Nanobody substitutions against a RelE/StbE toxin

The target is the RelE/StbE replicon stabilization toxin from Alphaproteobacteria: MKVIFSNVARRGLKRMPVTDRVAIVSKLERFAADGTGDVIKLVGEPRFRLRHGVWRAVFELVDDVYVVRIAHRKDIYR

The starting nanobody, numbered sequentially like the target, is: QVQLQESGGGLVQAGGSLRLSCAASGNILGKTTTGWYRQAPGKEREFVAAIYTGGGTDYADSVKGRFTISRDNAKNTVYLQMNSLKPEDTAVYYCASLMNDYWGQGTQVTVSS

This is the structural model for those sequences.
């Protein structure tokens, strides 16, 4: 599986400190490769959430990891 | 197991240039974010630059405009072009994939004034 970022997710990445940005992308890549990581399935929707420190990435799984948005945990709303 | 190997370090005068290379033993560098990190004696290792799988890049503020990271997928190699070098750039430079905790052995860069 590959990791694909929406425009919203790309803007979220740019708001992060660079070291957190590199780390969360690397964690998404690991999840895409072997399914491991701090990931939960969101209740009532076809989406998942990956955690890195205070940051959250929301993504969908179809053929690839499609990252919908990335934000600080205080800002990550539907 | 994938191994990463840096090369291209050396001694250079301030204002000079070096190009570092990071070669991987497996076809991994196009499939993962690859970063350059450096560690000076007595200091913590610090982020320098990263190249993402989609080709986007990021840099530490201290090297923006002077360093350029790039990737050649055919050669399975990532490069760091370092221009306008300063004595404060003196460090051991490591390439890494944080996804798998893969790190090279490091290559020494020494910038004399």

All structures and binding outcomes here are computed predictions, and none has been measured.

Q: What is the predicted binding outcome of T32A/M99K/D101N in the starting nanobody?

A: Improved binding. In CDR3, Lys99 lies against the target's Glu29 and Arg30 as methionine did, but brings a positive charge that may suit the glutamate. Position 32 in CDR1 still only grazes Glu29, and position 101 in CDR3 stays clear of the target. No single substitution can take the credit, and all three carry forward.

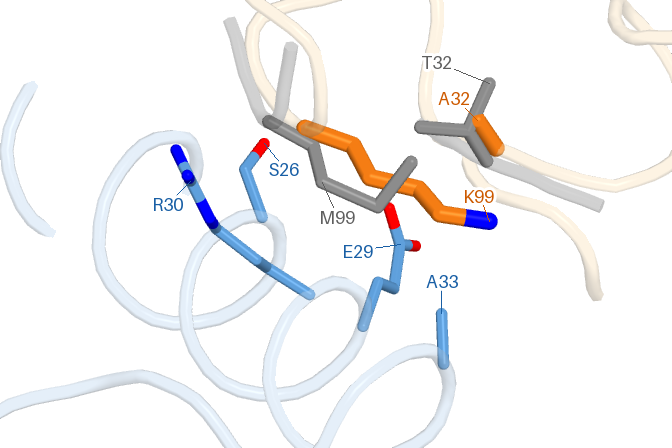
M99K and T32A near the target's Glu29 and Arg30, with old side chains gray, new ones orange and target residues blue. Only one of the repeated predictions is pictured each time, with dashes for its possible hydrogen bonds; the description keeps to bonds found in a majority of the models.

Q: Is predicted binding preserved, improved or reduced by A50V?

A: Greatly reduced. Ala50 in CDR2 rests against the target's Val22, and with valine in its place no reliable complex is predicted. The spot probably lacks room for a branched side chain, even a hydrophobic one.

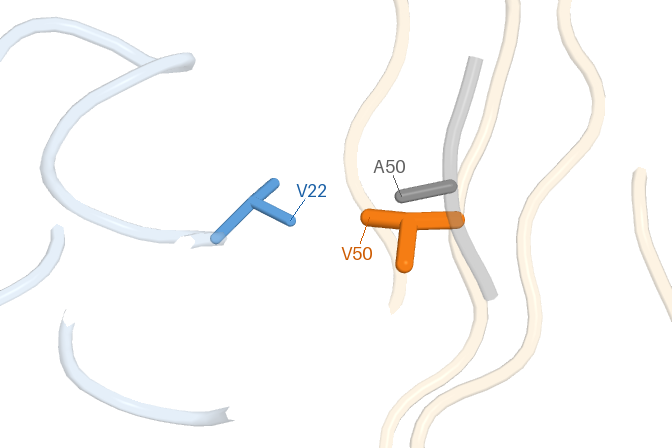
A50V beside the target's Val22.

Q: Does the model favour or disfavour complex formation with T53I?

A: It favours it. Thr53 in CDR2 only brushes the target's Glu29, whereas isoleucine settles against it, plausibly covering the nonpolar stem of the glutamate. Ile53 joins the best design so far.

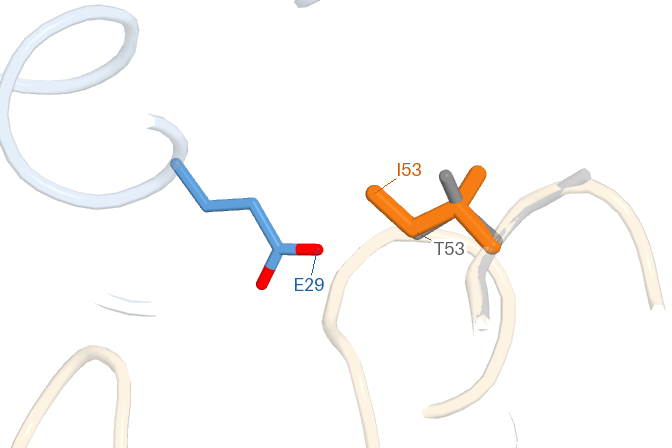
T53I beside the target's Glu29.

Q: What does K99Q do to predicted binding?

A: It impairs it. In the best design so far, Lys99 lies along the target's Glu29 and Arg30, with a backbone hydrogen bond to the latter. Glutamine still touches Arg30 and hydrogen-bonds to Glu29 instead. That new bond apparently cannot make up for the lysine's reach and charge.

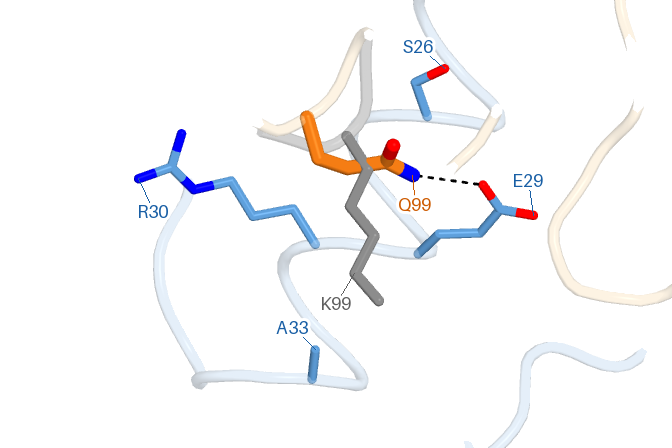
K99Q with the target's Ser26, Glu29, Arg30 and Ala33.

Q: Is binding expected to hold, rise or fall with A32S/I53E/D58K?

A: It falls sharply, and the variant cannot be placed on the target with confidence. Asp58 in CDR2 had touched the target's Val18 and formed a salt bridge with its Arg21. Lysine would set two positive charges together there, while Glu53 would put an acid beside the target's Glu29. Either repulsion could be responsible, and Ser32's part is unknown.

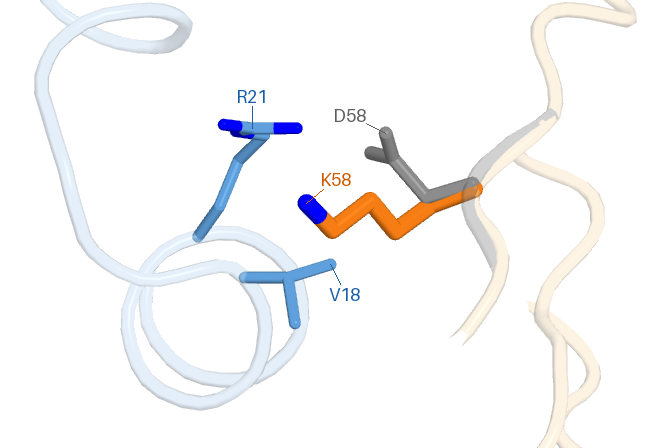
D58K near the target's Val18 and Arg21, with the variant laid onto the earlier design's pose.

Q: Is the modelled complex favoured or disfavoured by T33M/Y52F/L98R?

A: Strongly disfavoured, with no dependable binding arrangement. Thr33 in CDR1 had hydrogen-bonded to the target's Glu29 through both backbone and side chain, and methionine lacks its hydroxyl. Tyr52 in CDR2 had covered the target's Val22 and Val25, while Leu98 in CDR3 had skimmed Val22 and Ser26. The individual effects cannot be separated.

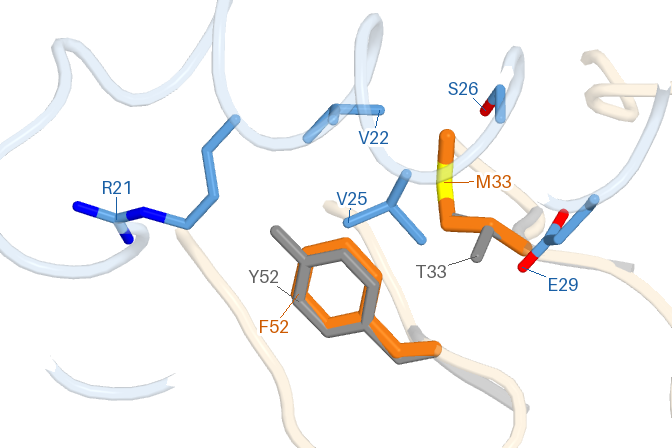
Y52F and T33M near the target's Val22, Val25 and Glu29, with the variant overlaid on the earlier design's pose.

Q: What binding outcome is computed for A32S/L98Y/K99R?

A: Severely impaired binding, and the docking is uncertain. Arginine keeps the charge at nanobody position 99, so that charge alone does not secure the complex. Extra bulk in CDR3 may crowd the target's helix, though Ser32 could also contribute.

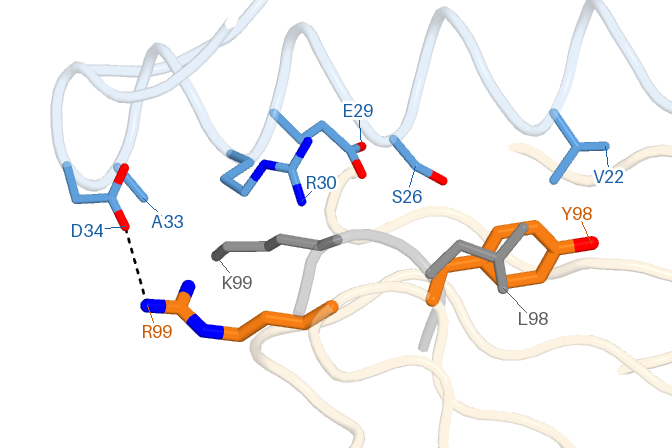
K99R and L98Y near the target's Val22, Ser26, Glu29 and Arg30.

Q: Does G54E preserve, improve or reduce predicted binding?

A: It improves it greatly. Neither glycine nor glutamate at this CDR2 position makes a lasting contact with the target, so contacts do not explain the gain. A less flexible loop or a longer-range attraction to the arginine-rich target is possible. Glu54 joins the best design so far.

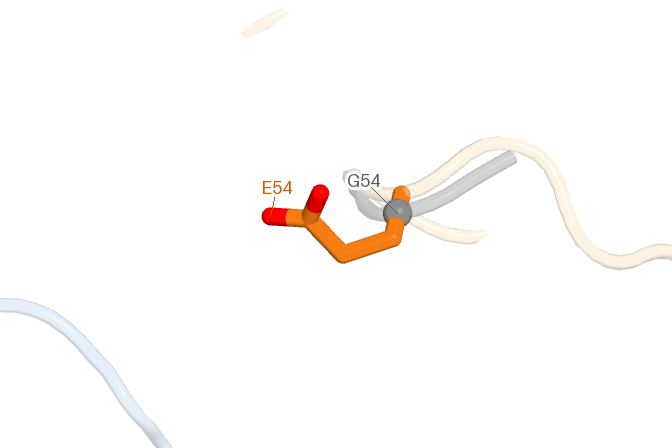
G54E, with no target residue close enough to be drawn.

Q: Is complex formation predicted to be favoured or disfavoured by T33Y?

A: Heavily disfavoured. No convincing complex remains to replace the one in which Thr33 hydrogen-bonds to the target's Glu29. Tyrosine has a hydroxyl too, but carries it at the end of a large ring, so the site probably needs that group on a short side chain.

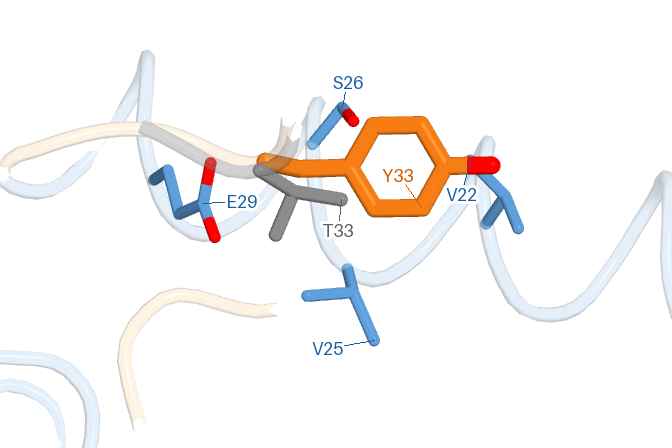
T33Y near the target's Ser26 and Glu29, with the variant superimposed on the earlier design's pose.

Q: How does predicted binding respond to A32I?

A: It is much impaired. Isoleucine has the same glancing contact with the target's Glu29 as alanine, so the contacts offer no explanation. Its bulk might disturb CDR1 next to the nanobody's Thr33.

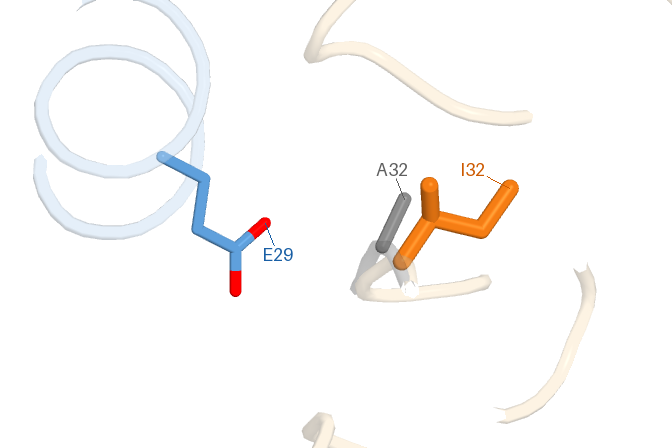
A32I beside the target's Glu29.

Q: Is modelled binding kept, improved or reduced following D58G?

A: Greatly reduced, with no trustworthy placement on the target. Glycine has no side chain to touch the target's Val18 or pair with its Arg21. The loss suggests that this salt bridge anchors the nanobody, although added backbone flexibility may matter too.

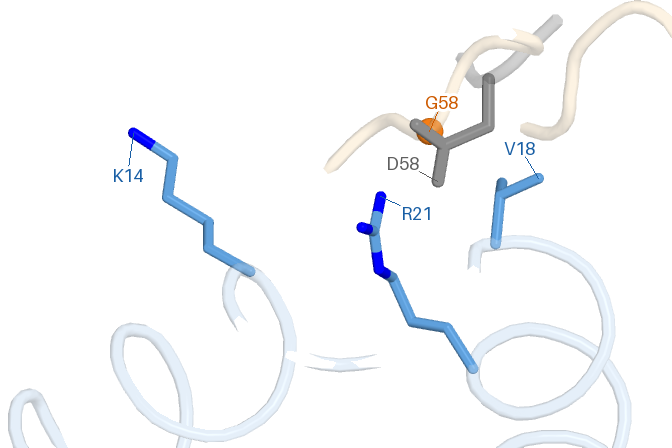
D58G near the target's Lys14, Val18 and Arg21.

Q: Do the predictions favour or disfavour the complex with Y52L/D58T/Y59N?

A: They strongly disfavour it, and no clear binding mode emerges. These CDR2 substitutions remove both the ring over the target's Val22 and Val25 and the charge facing its Arg21. The nanobody's Tyr59 had no persistent target contact. Losing Asp58 may be enough, given D58G, but this variant cannot show that.

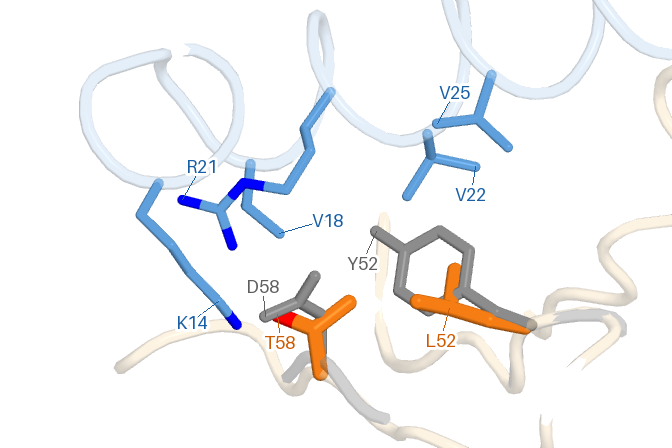
Y52L and D58T near the target's Arg21, Val22 and Val25, with the variant laid onto the earlier design's pose.

Q: What is the expected binding outcome of L98K?

A: Badly impaired binding, without a reliable complex. Leu98 touches the target's Val22, Ala23 and Ser26 only lightly, yet its identity matters. A charge is probably costly beside this largely nonpolar patch, which would also fit the earlier variant containing L98R.

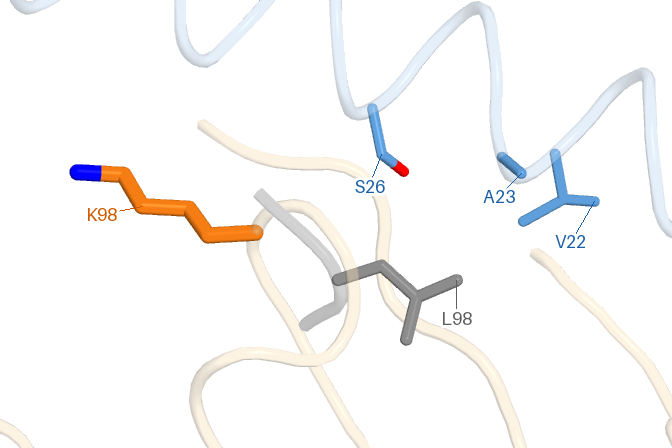
L98K near the target's Val22, Ala23 and Ser26, with the variant overlaid on the earlier design's pose.

Q: Is predicted binding preserved, improved or reduced by A32T?

A: Reduced. Restoring the starting threonine leaves the faint contact with the target's Glu29 unchanged. Alanine does better than threonine here, and far better than isoleucine, which suggests a preference for a small side chain that the contacts do not reveal.

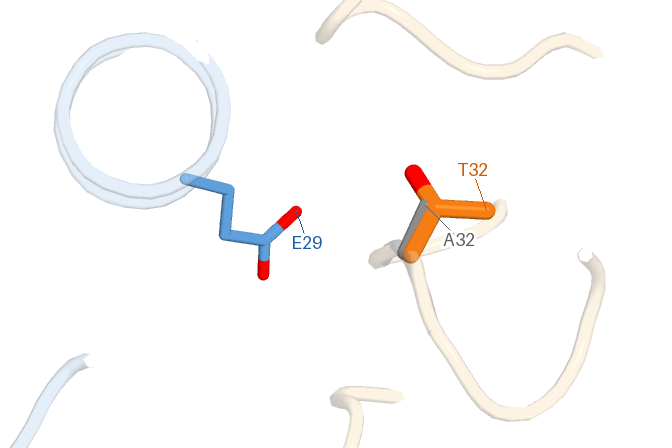
A32T beside the target's Glu29.

Q: Does Y52H favour or disfavour complex formation in the model?

A: It disfavours it. Tyrosine sits firmly against the target's Val22 and Val25, whereas histidine hardly reaches them. The smaller, more polar ring probably covers these hydrophobic side chains less well.

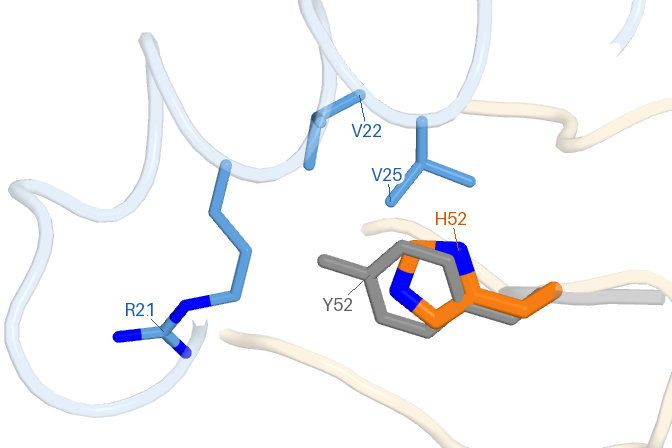
Y52H with the target's Arg21, Val22 and Val25.

Q: What effect on binding is predicted for K99Y?

A: A large impairment. Tyrosine keeps the contact with the target's Arg30 and reaches Ala33, but leaves Glu29. As with glutamine, the result is consistent with a preference for a slender, positive side chain beside that glutamate.

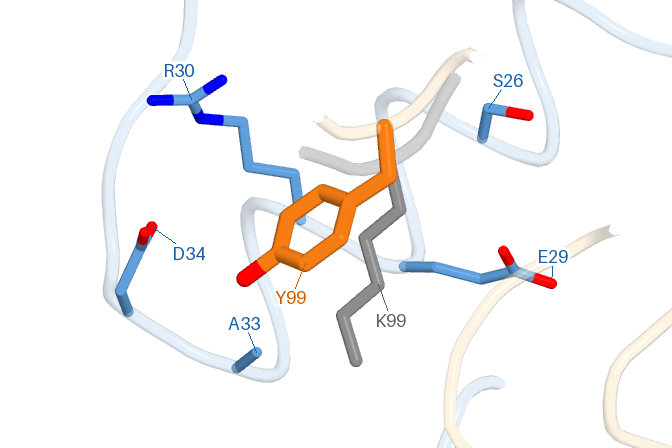
K99Y with the target's Glu29, Arg30 and Ala33.

Q: Is computed binding maintained, improved or reduced with D58E/L98F/K99Y?

A: Greatly reduced. Glu58 keeps the salt bridge with the target's Arg21 and also reaches Val22, Phe98 leans on Val22, and the nanobody's Ile53 gains a backbone hydrogen bond to Glu29. Tyr99, however, again loses Glu29. Since K99Y is very costly alone, the added contacts evidently fail to compensate, and the other two substitutions cannot be judged individually.

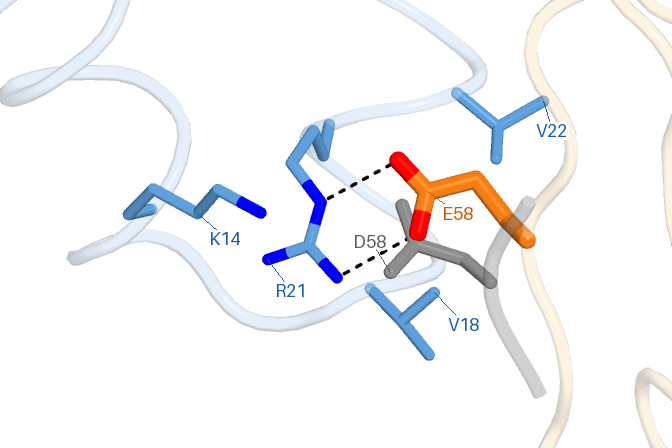
D58E near the target's Val18, Arg21 and Val22.

The best design overall carries T32A/T53I/G54E/M99K/D101N and is predicted to bind far better than the start, with a confidently modelled interface.

Its sequence is: QVQLQESGGGLVQAGGSLRLSCAASGNILGKATTGWYRQAPGKEREFVAAIYIEGGTDYADSVKGRFTISRDNAKNTVYLQMNSLKPEDTAVYYCASLKNNYWGQGTQVTVSS

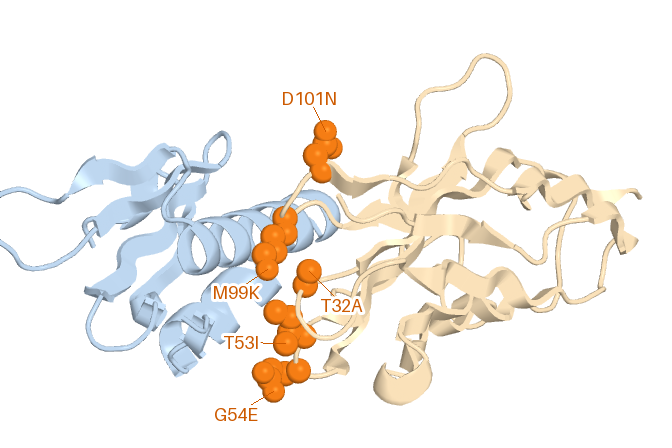
The final complex, with the target pale blue, the nanobody pale orange and side chains that differ from the start as orange spheres.

The predictions favour a binder that follows the target's helical surface from Val18 to Arg30. The hydrophobic part is covered by the nanobody's framework Phe47 against Val18, Thr19 and Val22, a small Ala50 against Val22, and a large aromatic Tyr52 across Val22 and Val25. Phe47 was never varied. The target's Arg21 calls for an acid, supplied by Asp58. Its Glu29 is best met by the short hydrogen-bonding Thr33, the nonpolar Ile53 and the long, positive Lys99, which also lies against Arg30.

Around that core, the predictions favour alanine at nanobody position 32, leucine at 98 and glutamate at 54, although these touch the target little or not at all. They argue against added bulk at 32, 33 or 50, histidine at 52, loss of the acid at 58, a positive charge at 98, and glutamine or tyrosine at 99.